Reading the interface of a phosphoglycerate mutase minibinder

The starting design is an 81-residue minibinder that rests its second and third helices against a largely helical patch of its target, the 2,3-diphosphoglycerate-dependent phosphoglycerate mutase from Thiothrix. All structures and binding effects described here are computed, not measured.

Target sequence: MANNFTHIGLLQHGAVEAGDVFCGELETPLSKLGWKQLKQAFGRSGADWDAVITSPRMQCAAFAEWFSQKHDLPLVRDERLREIHFGEWEGCTPQEVMATHPEQLAEWWVNPAQVSPPGAEGFGEFRARVLDAWMDLGRAYRGERVLVVTHAGVIRVILAHVLQMSDERLLALNIEYGALTRLRVLRDRSGEWASLLAHGCG

Starting design: GDDLAAILIAEYEAEAKTLLANTDADPREALRRAYYTFKEDLDIMEKNGASPESLQRHKEVFRKYFGKMLERKLEIQKENR

The binder's second helix lies mainly along target residues E103 to V110, while its third covers the target's P94, M98, P102, E103, A106 and W109. Each round mutates the working design, meaning the best binder so far.

Q: Round 1 changes R to E at position 32 and F to K at position 38, both in the second helix. R32 touches target V110 and lies near the like-charged target R169, while F38 rests on target E103. What happens?

A: The variant scores below the working design and cannot be placed confidently on the target. Both new charges look complementary, but they may not make up for the original packing.

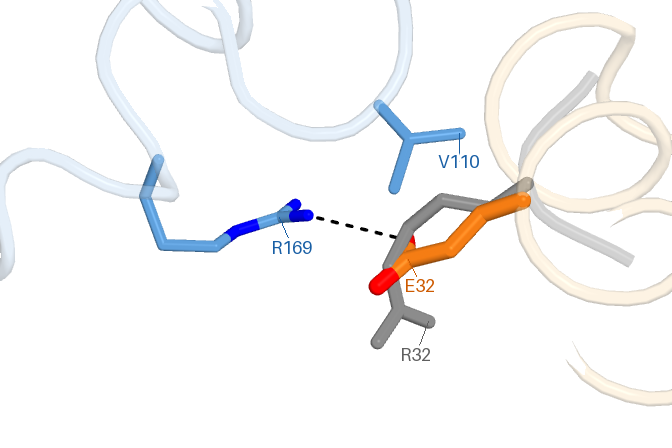
R to E at position 32 beside target V110 and R169, with the old side chain gray, the new one orange and target residues blue. The close-ups each come from a single predicted structure, whose polar contacts are dashed; the text counts only contacts that most of the models share.

Q: Round 2 tries F to E at position 38 alone, replacing the ring against target E103. How does it fare?

A: It scores about level, and the working design stays. E38 makes no steady contact, and binder F62 and L74 lose touch with target E103 and P94, respectively. The ring apparently contributes little.

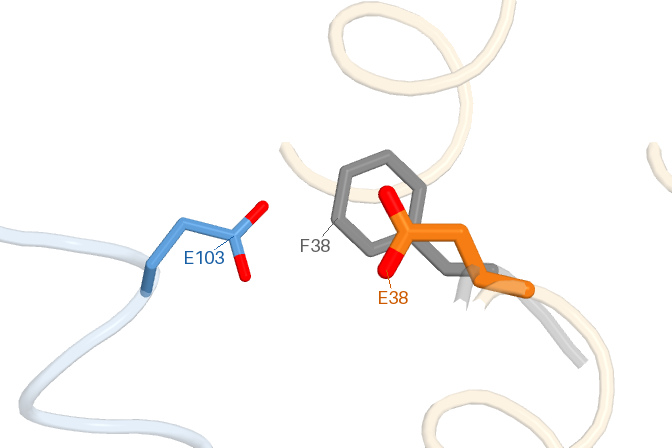
F to E at position 38, with target E103.

Q: In round 3, the mutation is F to W at position 66, where the third helix meets target M98 and A106. What does a larger ring do?

A: It is predicted to boost binding and is kept. W66 holds both contacts and also reaches target W109, while binder K59 settles against target E103. The broader indole probably fills this nonpolar patch more fully.

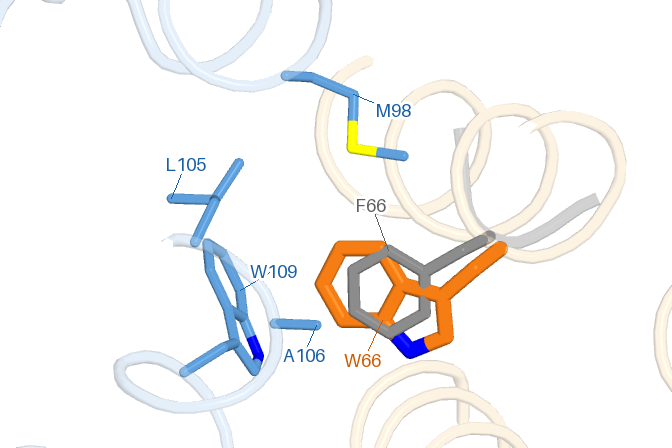
F to W at position 66, among target M98, L105, A106 and W109.

Q: Round 4 makes two third-helix mutations, R to K at position 63 and E to D at position 71. R63 leans on target P102, and E71 has no steady partner. What follows?

A: The pair scores above the working design and is carried forward. K63 keeps target P102, adds packing against target A99 and hydrogen-bonds to that residue's backbone. D71 only grazes target Q95. The hydrogen bond may help, but neither mutation is tested alone.

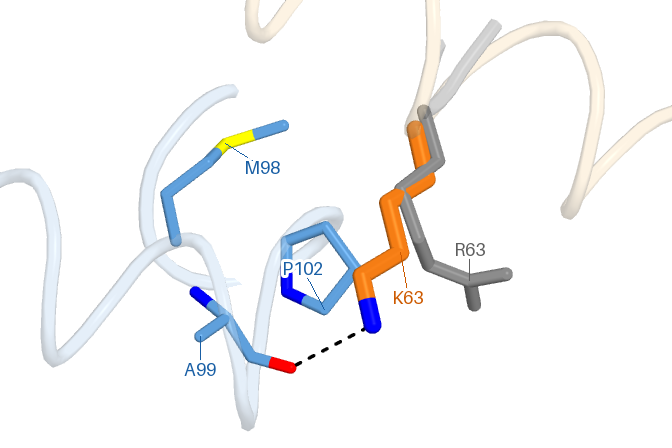
R to K at position 63, near target M98, A99 and P102.

Q: Round 5 changes L to H at position 74, a third-helix contact with target P94. How does it compare?

A: It scores far below the working design. H74 still meets P94, but binder L70 leaves target W109, and the binder's terminal R81 loses a salt bridge to target D20, although other contacts appear elsewhere. A polar ring may seat this end of the helix less well than leucine.

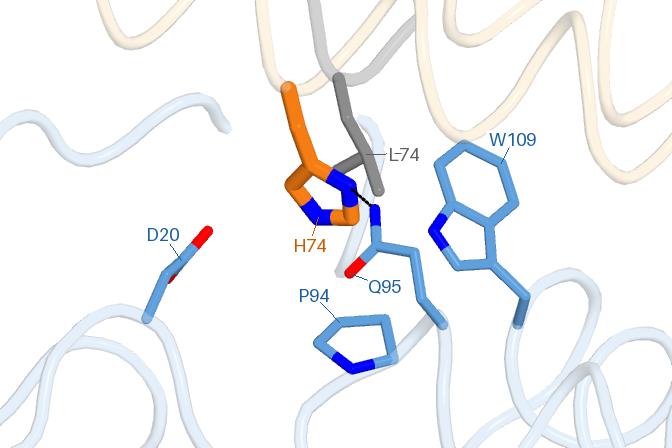
L to H at position 74, with target D20, P94, Q95 and W109.

Q: Round 6 combines L to Y at position 31 with W to Q at position 66. Both old residues touch target W109, L31 from the second helix, and W66 also covers target M98 and A106. What is the effect?

A: The combination is predicted to diminish binding sharply, and no reliable pose emerges. Glutamine plausibly gives up nonpolar packing, and tyrosine may crowd its surroundings.

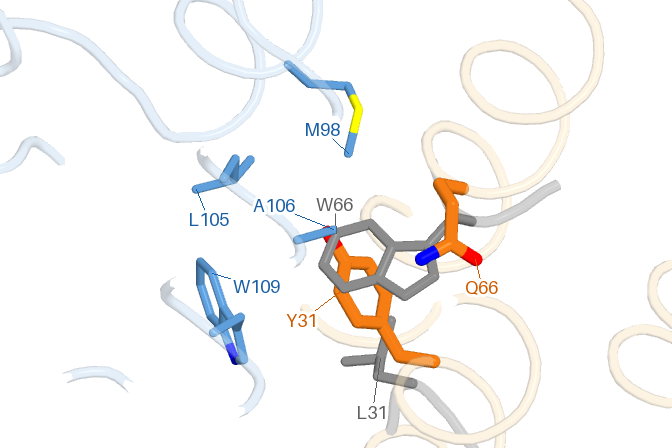
L to Y at position 31 and W to Q at position 66, with target M98, L105, A106 and W109.

Q: Round 7 brings K to Y at position 59 and Q to M at position 77, both in the third helix. K59 forms a salt bridge with target E103, and Q77 brushes target N174 and E176. Where does this variant land?

A: It scores far below the working design. Y59 shifts to target P102, M77 skims target N174, and binder K63 loses its hold on target A99. Binder K39 now pairs with target E103, apparently without offsetting the losses.

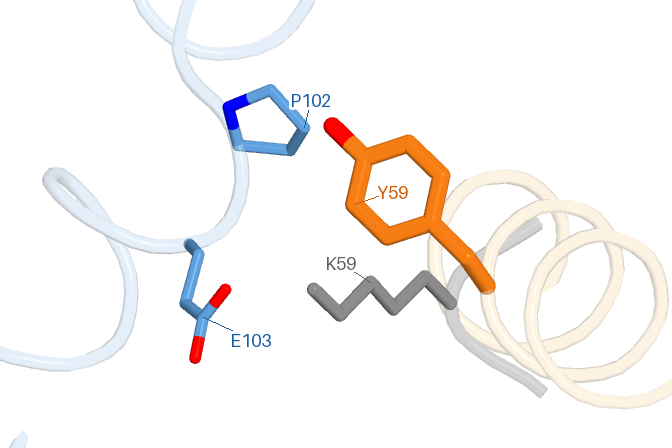
K to Y at position 59, beside target P102 and E103.

Q: What about round 8, with K to H at position 59 and L to N at position 74? The old residues meet target E103 and P94, respectively.

A: These mutations are predicted to diminish binding greatly, leaving the placement uncertain. Mostly neutral histidine is probably a weaker partner for glutamate, and asparagine offers proline less nonpolar surface.

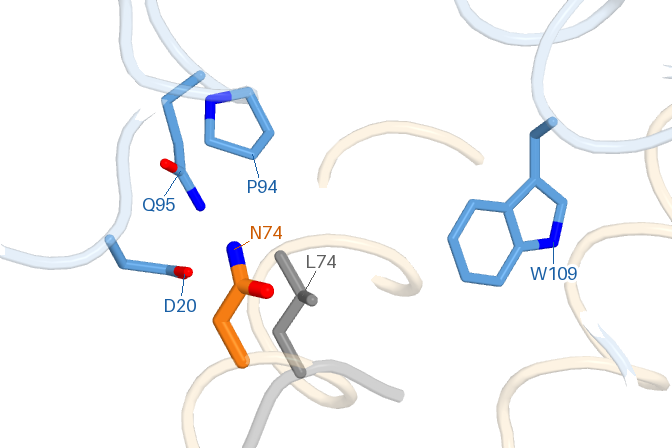
L to N at position 74, with target D20, P94, Q95 and W109.

Q: Round 9 changes Y to R at position 35 and K to I at position 63. Y35, in the second helix, spans target A106, E107 and V110, while K63 touches target A99 and P102. What results?

A: The variant scores far below the working design and has no trustworthy pose. Losing either the aromatic face or the amine that bonds to the target backbone could be responsible.

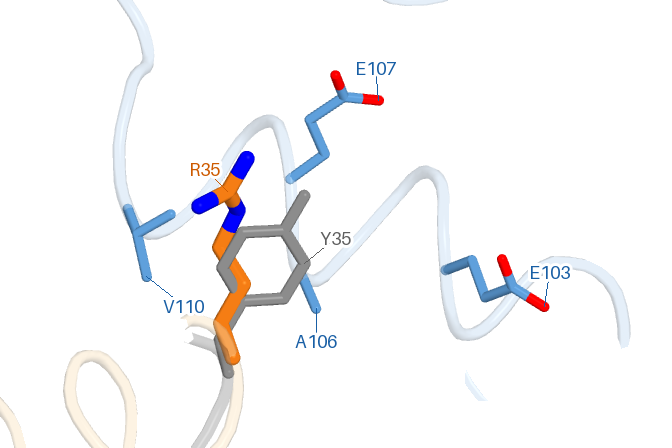
Y to R at position 35, laid onto the earlier design's pose, with target E103, A106, E107 and V110.

Q: Round 10 pairs Y to V at position 35 with R to M at position 81. Y35 covers that same patch, and R81, in a loop, makes salt bridges to target D20 and E176 and rests on target Y177. How does the pair do?

A: It is predicted to diminish binding steeply, and its contacts cannot be assigned with confidence. Valine may be too short to replace the ring, and methionine cannot form salt bridges.

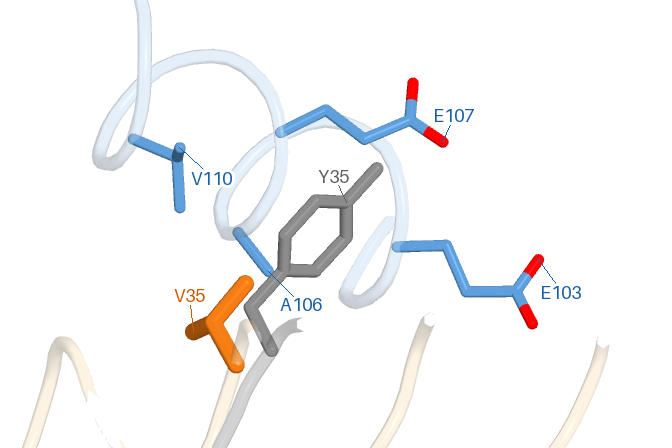
Y to V at position 35, facing target E103, A106, E107 and V110.

Q: Round 11 tries R to K at position 28 and L to D at position 70. R28 reaches target A172 from the second helix, and L70 meets target W109 from the third. What is predicted?

A: With these mutations the binder scores far below the working design, finding no dependable placement. A carboxylate against tryptophan is a plausible cost, though its effect is not isolated.

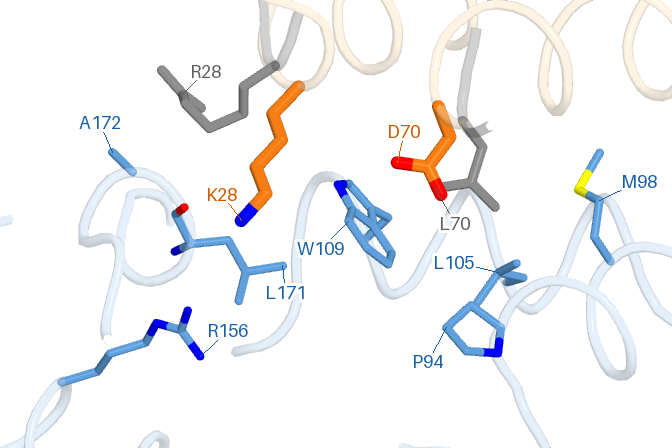
R to K at position 28 and L to D at position 70, laid onto the earlier design's pose, with target residues including M98, W109 and A172.

Q: Round 12 introduces Y to W at position 35 and G to W at position 67. Y35 lies over target A106, E107 and V110, and the third helix's G67 just reaches target M98. What does the added bulk do?

A: It is predicted to diminish binding severely. No convincing pose forms, perhaps because one or both rings hold the helices away from the target.

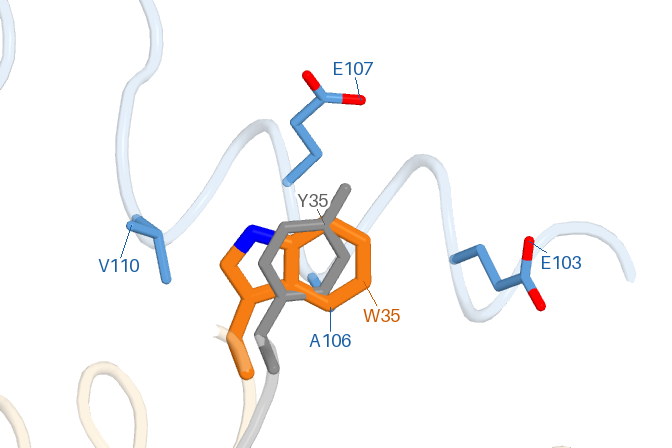
Y to W at position 35, with target E103, A106, E107 and V110.

Q: Round 13 changes R to M at position 28 and D to N at position 71. R28 touches target A172, and D71 grazes target Q95. How do neutral residues fare?

A: The variant scores above the working design and replaces it. M28 lies against target W109 and V110, and N71 hydrogen-bonds to target Q95. Binder R32 gains contact with target R169, while binder L31 and K73 lose their packing on target W109. The new packing, the hydrogen bond or both may explain the gain.

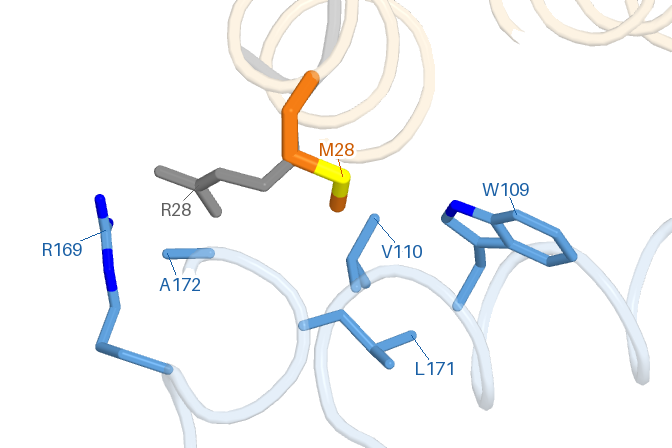
R to M at position 28, with target W109, V110, R169, L171 and A172.

Q: Round 14 combines F to R at position 62 and K to P at position 63. In the third helix, F62 covers target P102, E103 and A106, and K63 bonds to target A99. What comes of it?

A: The pair scores far below the working design, with no reliable pose. Proline may distort the helix, and arginine may fit poorly where the ring sat.

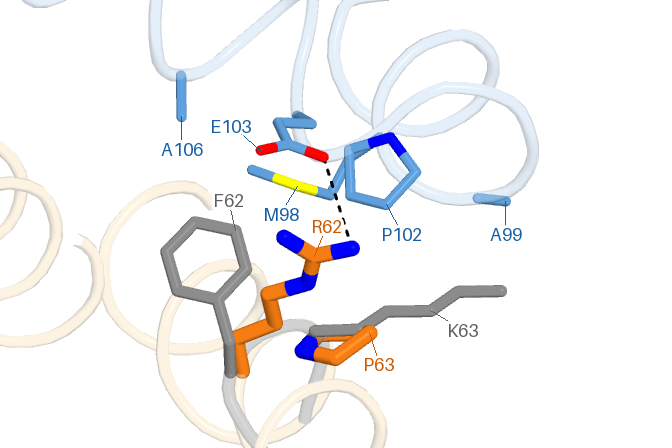
F to R at position 62 and K to P at position 63, with target M98, A99, P102, E103 and A106.

Q: Round 15 tests R to D at position 32. R32 now touches target V110, hydrogen-bonds to its backbone and lies against the positive target R169. What does reversing the charge do?

A: It is predicted to diminish binding greatly. D32 forms a salt bridge with R169 but loses the packing and the hydrogen bond. In line with round 1, arginine's reach and contacts seem to outweigh charge matching.

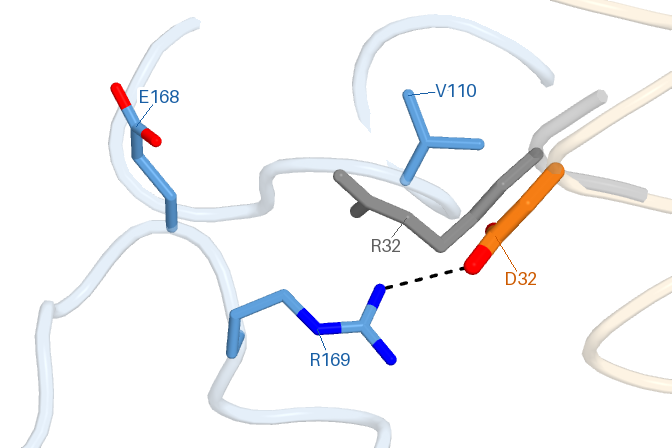
R to D at position 32, near target V110, E168 and R169.

Q: Round 16 changes L to P at position 31 and Q to H at position 77. L31 lightly touches target W109 and V110, as Q77 does target N174 and E176. How does this compare?

A: The variant scores far below the working design. P31 skims target V110, H77 rests on target E176, and binder R32 loses its packing on target R169, while binder W66 and K73 gain contacts. These shifts hardly explain the drop, but proline may strain the second helix.

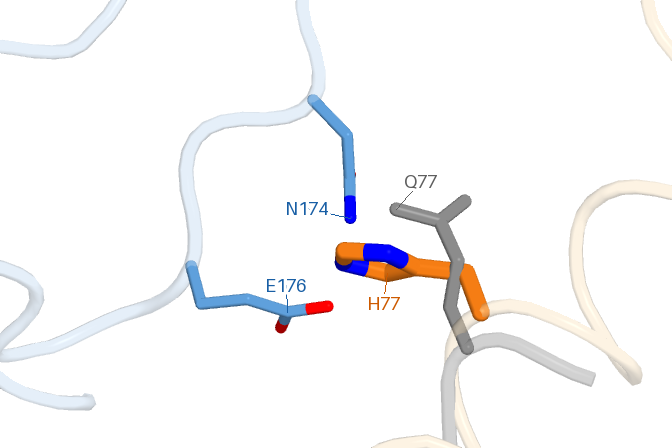
Q to H at position 77, beside target N174 and E176.

Q: Round 17 tries W to L at position 66, where the indole meets target M98, A106 and W109. What does an aliphatic side chain do here?

A: Leucine is predicted to diminish binding sharply. L66 touches target M98, P102 and A106 but misses W109, and binder K59, L74 and R81 lose contacts as others form. Since phenylalanine also misses target W109, reaching it probably matters.

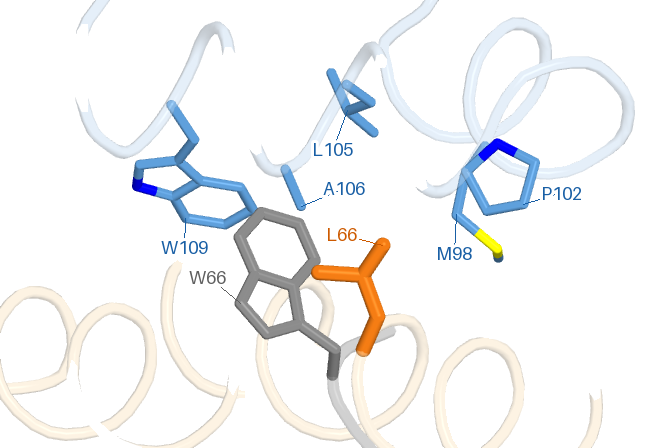
W to L at position 66, among target M98, P102, L105, A106 and W109.

The best design overall comes from round 13: GDDLAAILIAEYEAEAKTLLANTDADPMEALRRAYYTFKEDLDIMEKNGASPESLQRHKEVFKKYWGKMLNRKLEIQKENR

It carries R to M at position 28, R to K at position 63, F to W at position 66 and E to N at position 71. It scores far above the start and has a confidently predicted interface.

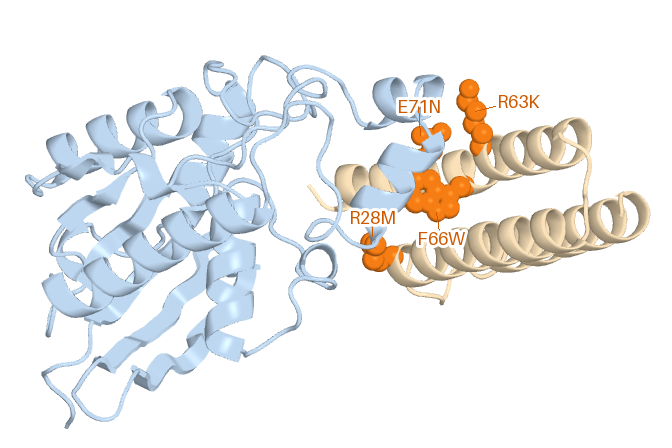
The whole final complex, with the target pale blue, the binder pale orange and side chains that differ from the start as orange spheres.

The predictions favor a binder that covers the target's nonpolar stretch from P94 to V110. Tryptophan at binder position 66, leucine at 74 and arginine at 32 have the clearest support, from single mutations. Binder M28, Y35, F62 and L70 complete the nonpolar packing, though their evidence comes from paired mutations. The same caution applies to the favored polar links, from binder K59 to target E103, K63 to the target A99 backbone, N71 to target Q95 and R81 to target D20. Binder position 38 appears more tolerant. The predictions disfavor polar replacements in the central packing, a smaller residue at 66, added bulk at 35 and 67 together, proline within the helices, and trading the contacts of R32 for a matching charge.